# Side-chain replacements in a minibinder against an Aeromonas acetyltransferase

The target was the acetyltransferase (GNAT) domain-containing protein of Aeromonas sp. RU39B.

Target sequence: MSMTLTFEEYFDPDLTLIRDFYEACFARYDADLTERVFVVKDGHWLIGALRIRHEEGYYHLCGLQLLPHYQQRGIGSCLLDFACKQLDNRPVLCQALPFERDFYLKVGFSLCQVSDMPEPLRSRLRQQQELGYQVEPLMREGGEPSHCTVVRQLVFQPV

Starting binder sequence: MKITKERLEAMEKFLAFLNAVKAAKDDPDFIKEMEEAGEKYGVKDGKLKVTPEVLDNLEDFIKDMEKRYEELKKQYEQ

Predicted structure:
């Protein structure tokens, strides 16, 4: 049975639905006042989210999560691509473990050097690497925002 | 899909919220209230991140969101 999913930006200052979603994913949620939240819904159910933090000169991607039975279907890459297309021409930065790398590469991110990262991200990455975490920075270059993309519906086939 | 009137109104409410925070950012009682309200919304350790760095970025963030809002409002009105 096919699924029709709705991708949109979450504008409500009441973050209860977002908090409850991250709890359902057993994921940490550290809200930031200057972040944009993008969600994917199945009907009225929030089944995926990510956050884009507004920084000086760049965006910082964090918190990409999907409910388990929606994973491995291309939904996460669609959500990330949708969100990035809502942004102006600033680069989007993230960090990833090796098993996440191919996911970001497919959505147009490229590996970066830690030395090229802005502070405080550079220092945090070095500290994590010194503790043995194999995190790597990635960047998606900025592009033109889409004029038509505040809400997107896509049909997904069952696996 | 085209932006709907409902979505434009949601952006208006979001921008009104951000501008209210900007107007009150120098009031330590307001900032404390914002931080303490974070637990209600699932923020780690019961605090919404409203550090001086975040507040310094707030004006630039609002400008970006206002620019996007005006672009989408023009599309809706065409």
């Amino acid at each position: 049975m096919s699924m029709t999913l709705t991708f949109e930006e979450y504008f409500d200052p009441d973050l209860t639905l977002i908090r409850d979603f991250y709890e359902a994913c057993f994921a940490r949620y550290d809200a930031d006042l200057t972040e944009r939240v993008f969600v994917v819904k199945d009907g009225h159910w929030l089944i995926g989210a990510l956050r884009i933090r507004h920084e000086e000169g760049y965006y910082h991607l964090c918190g990409l999560q999907l409910l388990p039975h929606y994973q491995q279907r291309g939904i996460g890459s669609c959500l990330l691509d949708f969100a990035c297309k809502q942004l102006d021409n600033r680069p989007v930065l993230c960090q990833a473990l090796p098993f996440e790398r191919d996911f970001y590469l497919k959505v147009g991110f490229s590996l970066c050097q830690v030395s090229d990262m802005p502070e405080p991200l550079r220092s945090r990455l070095r500290q994590q690497q010194e503790l043995g975490y194999q995190v790597e920075p990635l960047m998606r270059e900025g592009g033109e925002p889409s004029h038509c993309t505040v809400v997107r519906q896509l049909v997904f086939q069952p696996v | 899909m085209k932006i709907t009137k409902e979505r434009l109104e949601a952006m208006e409410k979001f921008l009104a919220f951000l501008n209210a925070v900007k107007a009150a950012k120098d009031d330590p009682d307001f900032i404390k209230e914002m931080e303490e309200a974070g637990e209600k919304y699932g923020v780690k350790d019961g605090k919404l991140k409203v550090t001086p760095e975040v507040l310094d970025n707030l004006e630039d963030f609002i400008k970006d969101m206002e620019k996007r809002y005006e672009e989408l409002k023009k599309q809706y009105e065409q």

All structures and effects described here were computed, and none was measured by experiment.

## The third and first helices

The first round combined Phe61Ile, Leu72Phe and Gln75Val in the binder's third helix. Phe61 had rested on target Thr34, Arg36 and His54, Leu72 on target Val150, and Gln75 on target His147, whose backbone it hydrogen-bonded. In prediction, the mutant looked like a large step backward. No reliable binding arrangement emerged, and no single replacement could be blamed.

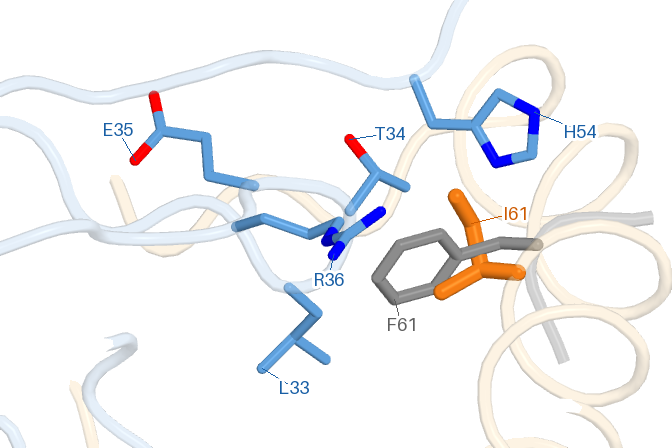
Phe61Ile near target Thr34, Arg36 and His54, with the old side chain gray, the new one orange and target residues blue. Here and below, any dashes link polar atoms that lie close in one sampled model; a bond that most other predictions lack is treated as absent in the text.

The second round made Ala10Trp in the first helix, where the alanine lay against target Phe11. Computationally, this binder bound far less favorably than the current lead, still the starting design. It could not be placed with confidence, suggesting that a bulky indole did not fit where a methyl group had.

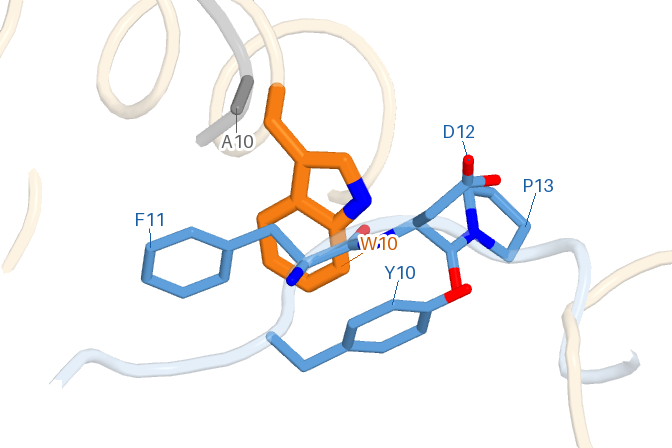
Ala10Trp, overlaid on the earlier pose, beside target Tyr10, Phe11, Asp12 and Pro13.

The third round joined Arg7Gln and Phe14Arg in the first helix with Asp60Glu in the third. Arg7 had touched target Val151 and formed a salt bridge with target Glu8, Phe14 had contacted target Phe11, and Asp60 had bonded to target His54 and Arg90. Their predicted effect was to strengthen binding, and all three were carried forward in a new lead.

The binder shifted on the target. Gln7 met target Phe11, Glu60 had no lasting partner, and Arg14 lay against target Pro13 and Leu33 while hydrogen-bonding to the backbone of target Leu33 and Glu35. Arginine can reach exposed backbone carbonyls, but the gain could be assigned only to the set.

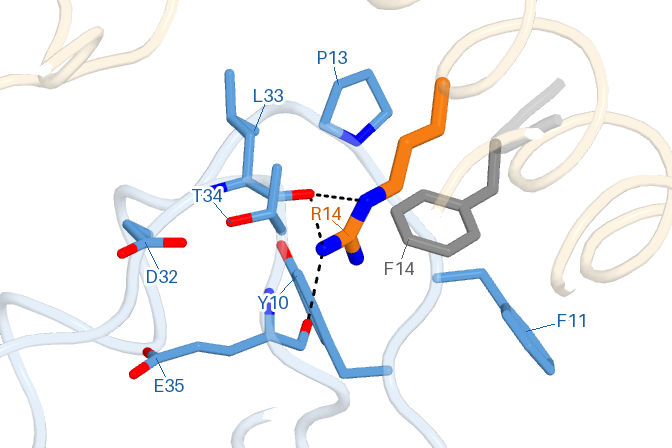
Phe14Arg among target Phe11, Pro13, Leu33 and Glu35.

## The N-terminal loop and helical contacts

The fourth round introduced Ile3Asp in the binder's N-terminal loop, where isoleucine had covered target Val150. The variant was expected to bind less avidly than the current lead. Asp3 lay against target Val151 instead, and binder Met1 lost its contact there. A short, charged side chain was probably a poor partner for these nonpolar valines.

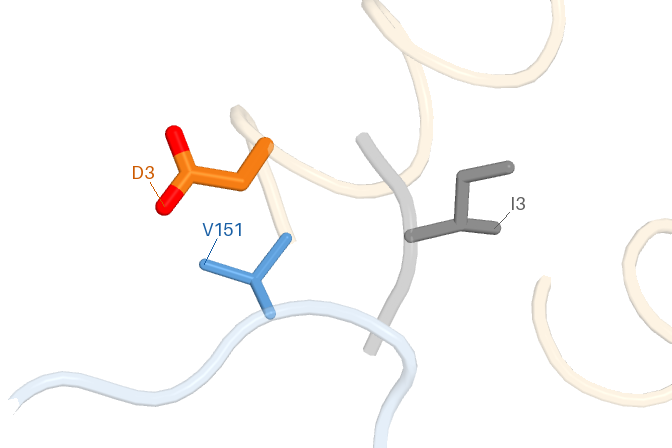
Ile3Asp beside target Val151, with the earlier binder overlaid on the variant's pose.

The fifth round made Phe61Tyr, adding a hydroxyl to the ring that now spanned target Thr34, Glu35, Arg36 and His54. This was expected to weaken the complex. Tyr61 kept those contacts and hydrogen-bonded to the backbone of target Glu35, but binder Arg14 lost its own bond to that backbone and its packing against target Leu33. The hydroxyl may have disturbed existing interactions more than it added to them.

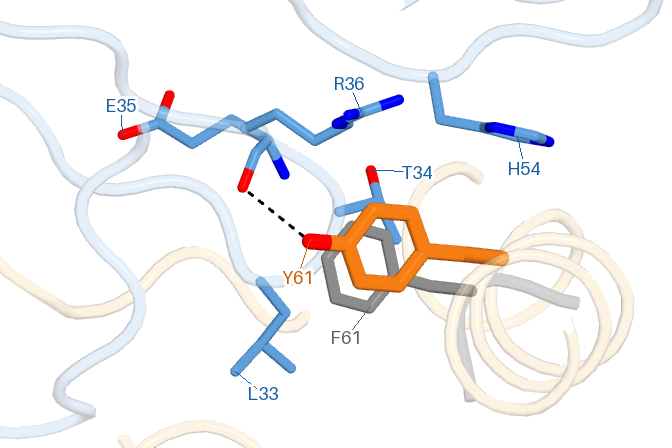
Phe61Tyr against target Thr34, Glu35, Arg36 and His54.

In the sixth round, Lys13Gln removed a first-helix lysine that paired with target Asp12 and leaned on target Pro13. The variant was predicted to keep roughly the affinity of the current lead, which was retained. Gln13 preserved the proline contact without the salt bridge, so that charge pair apparently contributed little.

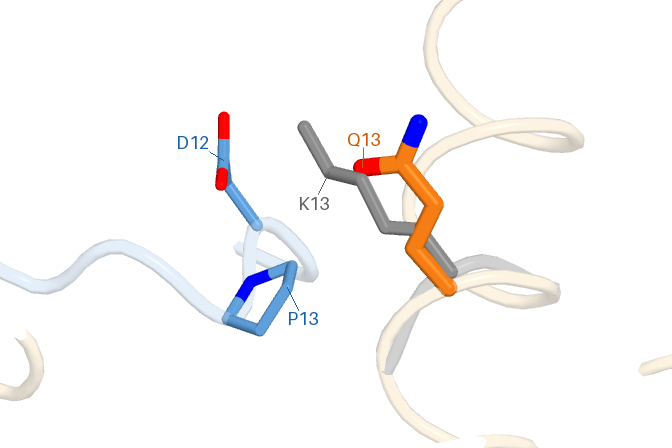
Lys13Gln beside target Asp12 and Pro13.

The seventh round reversed a third-helix charge with Asp64Arg, where the aspartate had sat near the like-charged target Asp88. The mutant looked like a major setback in the models, which found no dependable pose. Target Arg90, the aspartate's salt-bridge partner in the starting design, was also nearby and may have repelled the longer, positive side chain.

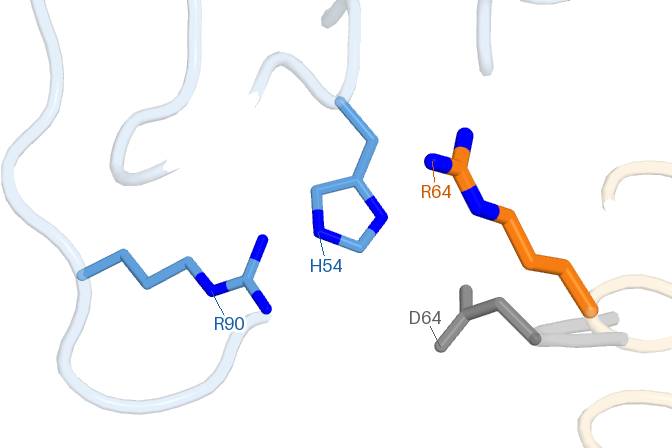
Asp64Arg near target His54 and Arg90.

The eighth round combined Lys13Gln, Phe17Trp and Phe61Glu. Lys13 had contacted target Asp12 and Pro13, first-helix Phe17 had touched target Leu33, and Phe61 had spanned target Thr34 through Arg36 and His54. Computationally, this binder compared very unfavorably with the current lead. Gln13 and Trp17 still packed as their predecessors had, whereas Glu61 hydrogen-bonded to target His54 but lost target Glu35 and Arg36. Since Lys13Gln alone had been neutral, the other replacements were the likelier causes.

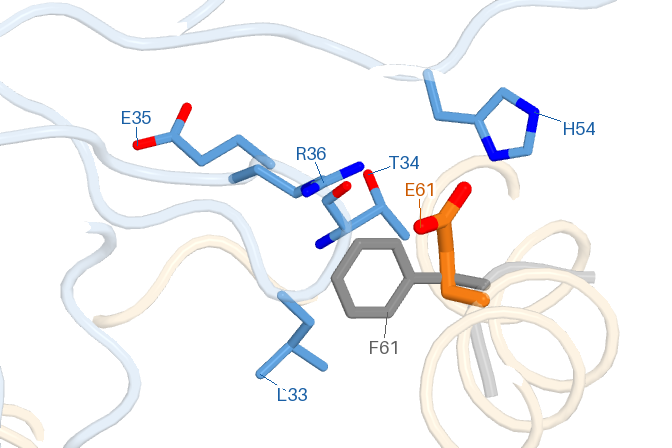
Phe61Glu among target Thr34, Glu35, Arg36 and His54.

## Around target Phe11, Pro13 and Val150

The ninth round made Arg14Leu, removing the side chain that touched target Pro13 and Leu33 and bonded to the backbone of target Leu33 and Glu35. Its modelled effect was to leave binding about as it was, and the current lead stood. Leu14 kept only the proline contact, while binder Leu58 and Glu60 gained contacts with target Thr34 and His54, respectively. The arginine's hydrogen bonds therefore seemed dispensable, or readily compensated.

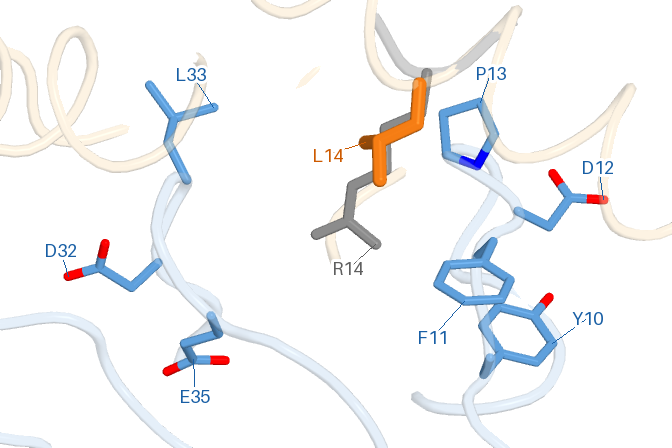
Arg14Leu near target Pro13, Leu33 and Glu35.

The tenth round placed Met11Arg in the first helix, where methionine had rested on target Phe11. This binder was predicted to hold the target less avidly than the current lead. Arg11 still met the ring, but binder Arg14 lost its packing against target Pro13 and Leu33, and binder Arg68 its salt bridge with target Glu9. A long, positive side chain may have crowded or repelled those arginines.

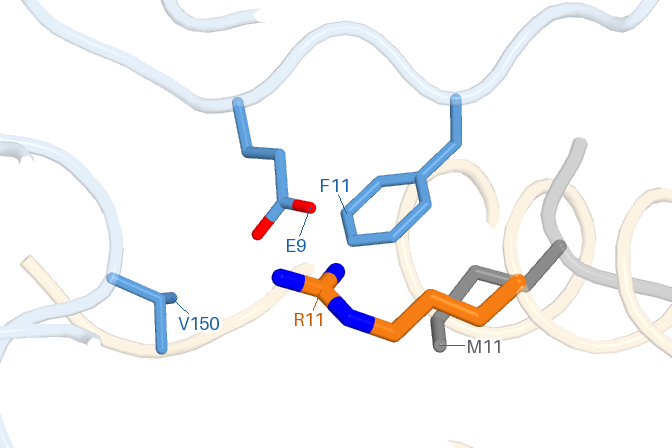
Met11Arg near target Glu9, Phe11 and Val150.

The eleventh round made Ile3Leu at the loop residue contacting target Val150. The replacement was expected to leave the complex essentially unchanged, and it was not adopted. Leu3 covered the same valine. Taken with the aspartate result, this suggested that nonpolar character mattered here more than branching.

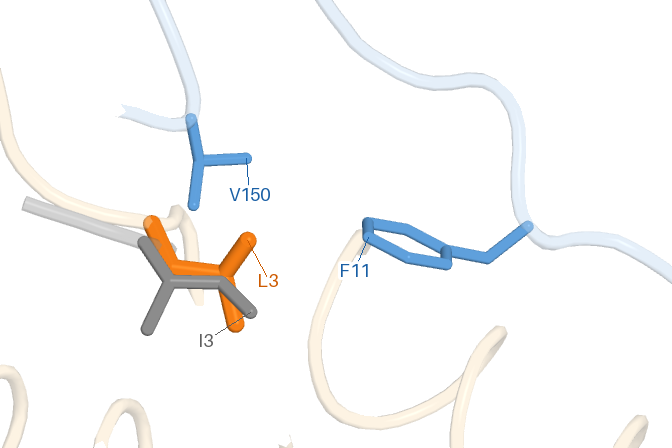
Ile3Leu near target Phe11 and Val150.

## The surface from target Leu33 to Arg36

In the twelfth round, Phe61Asn exchanged the ring lying across target Thr34, Glu35, Arg36 and His54 for a small amide. The variant was predicted to lose much of its affinity. Asn61 touched target Thr34 and hydrogen-bonded to target His54, but no longer reached target Glu35 or Arg36. The new bond apparently could not replace broad packing.

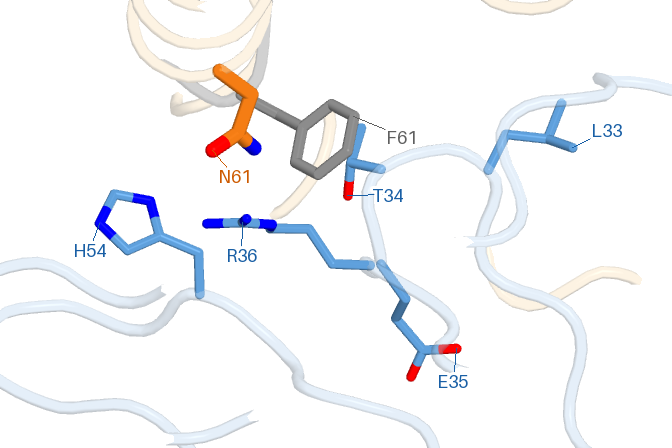
Phe61Asn beside target Thr34, Glu35, Arg36 and His54.

The thirteenth round put an aliphatic side chain against the same target residues with Phe61Leu. By calculation, this mutant looked like a long step backward. Leu61 retained target Thr34, Arg36 and His54 but lost target Glu35, and binder Arg68 came away from target Arg36. Hydrophobicity alone seemed insufficient, and the site probably needed the breadth and flatness of a phenyl ring.

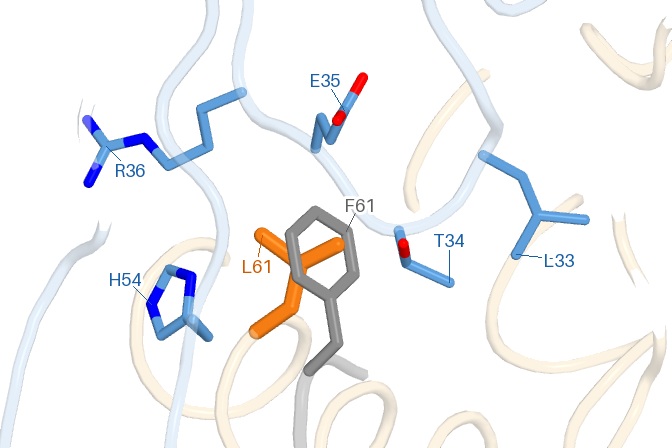
Phe61Leu beside target Thr34, Glu35, Arg36 and His54.

The fourteenth round combined Lys13Phe, Arg14Tyr and Lys49Trp. Lys13 had engaged target Asp12 and Pro13, Arg14 had reached target Pro13, Leu33 and Glu35, and Lys49, in a loop, had no regular partner. Computationally, this binder bound far less favorably than the current lead.

The pose moved. Phe13 touched target Pro13, Tyr14 met target Phe11 and Pro13 and bonded to the backbone of target Leu33, and Trp49 only grazed target Ala31 through Leu33. The added aromatic bulk may have displaced the binder, although the individual effects could not be separated.

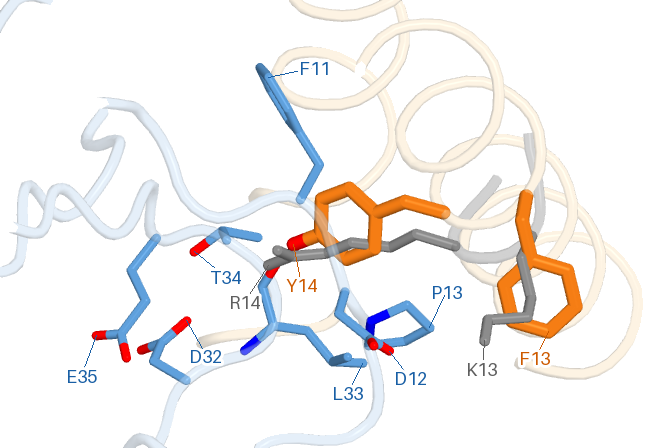
Arg14Tyr and Lys13Phe near target Phe11, Asp12, Pro13 and Leu33.

## The second helix and the interface helices

The fifteenth round made Glu33Lys in the binder's second helix, at a position without persistent target contact. Its predicted effect was to strengthen binding, and the variant became the current lead. Lys33 likewise had no stable partner, and the only added contact was between binder Met1 and target Gln153. The contacts did not explain the gain.

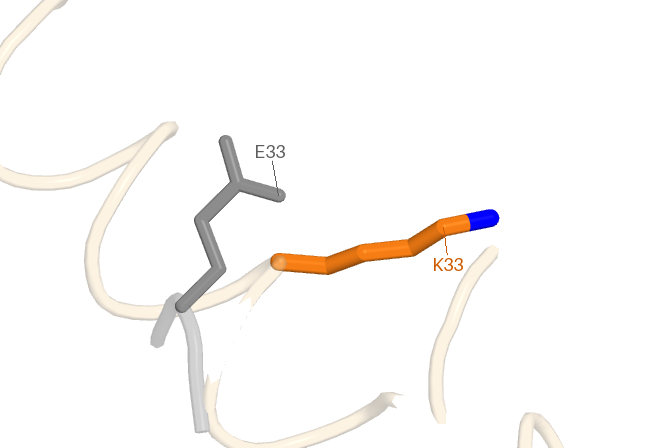
Glu33Lys, with the earlier binder overlaid on the variant's pose and no target residue close enough to draw.

The sixteenth round combined Arg14Phe, Leu58Phe and Phe61Leu. Arg14 had touched target Pro13 and Leu33 and bonded to the backbone of target Tyr10, Leu33 and Glu35. In the third helix, Leu58 had brushed target Thr34, and Phe61 had covered target Thr34 through Arg36. The variant was expected to bind far less avidly than the current lead.

Phe14 met target Phe11, Pro13 and Leu33 without hydrogen bonding, Phe58 still only skimmed target Thr34, and Leu61 again lost target Glu35. Phe61Leu had been very damaging alone and might have sufficed to explain the result.

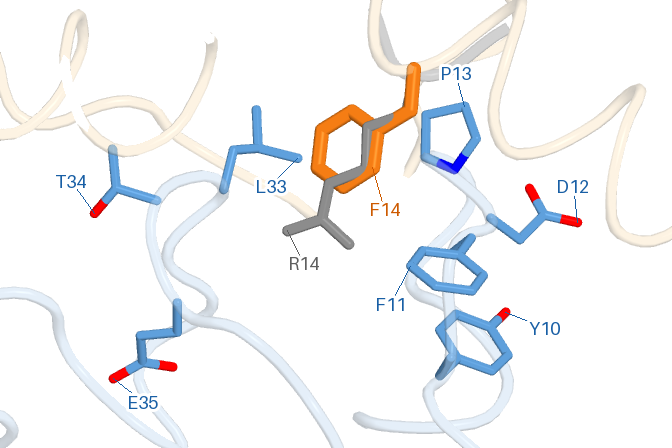
Arg14Phe among target Tyr10, Phe11, Pro13, Leu33 and Glu35.

The seventeenth round joined Ala10Glu, Asp64Asn and Glu71Phe. Ala10 had sat against target Phe11 and Asp12, Asp64 near target Asp88, and third-helix Glu71 just within reach of target His147. The set was expected to weaken the complex severely, and no trustworthy pose was obtained. A larger, acidic residue beside target Asp12 was a plausible cause, though it was not tested alone.

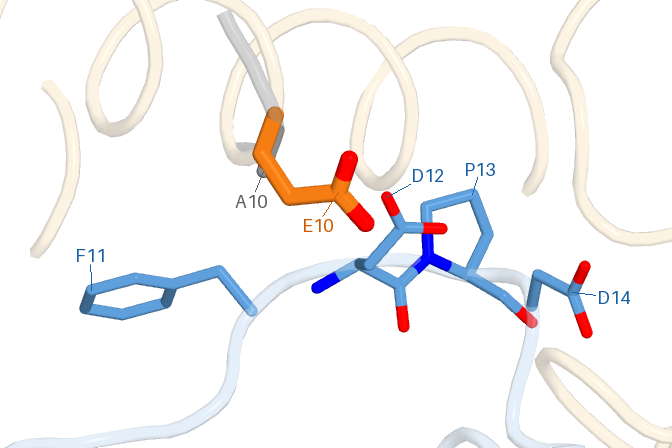
Ala10Glu, overlaid on the earlier pose, beside target Phe11, Asp12, Pro13 and Asp14.

In the eighteenth round, Met11Ala shortened a first-helix side chain resting on target Phe11. The variant was predicted to gain affinity and became the current lead. Ala11 kept that contact, while binder Gln7 gained a hydrogen bond to target Glu8, binder Phe17 reached target Pro13, and the backbone of binder Lys44 bonded to target Asp14. Together with the arginine result, this suggested that a small residue let the helix settle better against the target.

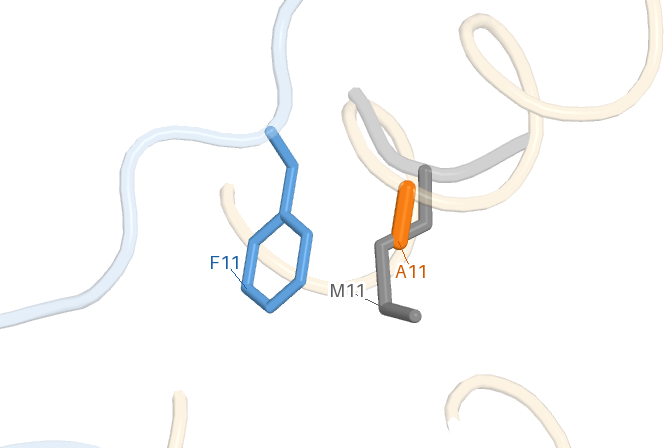
Met11Ala beside target Phe11.

## What the target favored

The best design carried Arg7Gln, Met11Ala, Phe14Arg, Glu33Lys and Asp60Glu. It had a confidently modelled interface and was predicted to bind far better than the starting design.

Best binder sequence: MKITKEQLEAAEKRLAFLNAVKAAKDDPDFIKKMEEAGEKYGVKDGKLKVTPEVLDNLEEFIKDMEKRYEELKKQYEQ

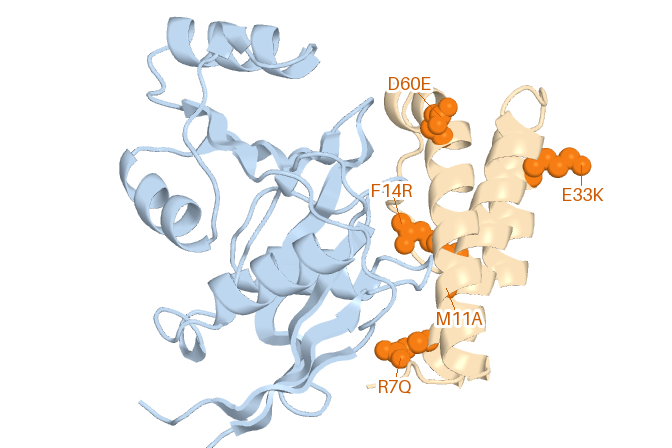
The whole final complex, with the target pale blue, the binder pale orange and side chains differing from the start as orange spheres.

The predictions most clearly favored phenylalanine at binder position 61, spread across target Thr34, Glu35, Arg36 and His54. They also favored alanines at binder positions 10 and 11 against target Phe11, and isoleucine or leucine at position 3 against target Val150. Binder Asp64 appeared worth keeping for its bonds to target His54 and Arg90. Binder Phe17, Leu18 and Val21 covered target Leu33, and binder Met65 and Leu72 flanked target Phe11, although these positions were not varied individually.

Beside target Pro13 the models were more permissive, accepting lysine or glutamine at binder position 13 and arginine or leucine at 14. They preferred lysine to glutamate at binder position 33, for no evident structural reason. They argued against bulk at position 10, arginine at 11 or 64, aspartate at 3, and trading the phenyl ring at 61 for a smaller side chain or an extra hydrogen bond.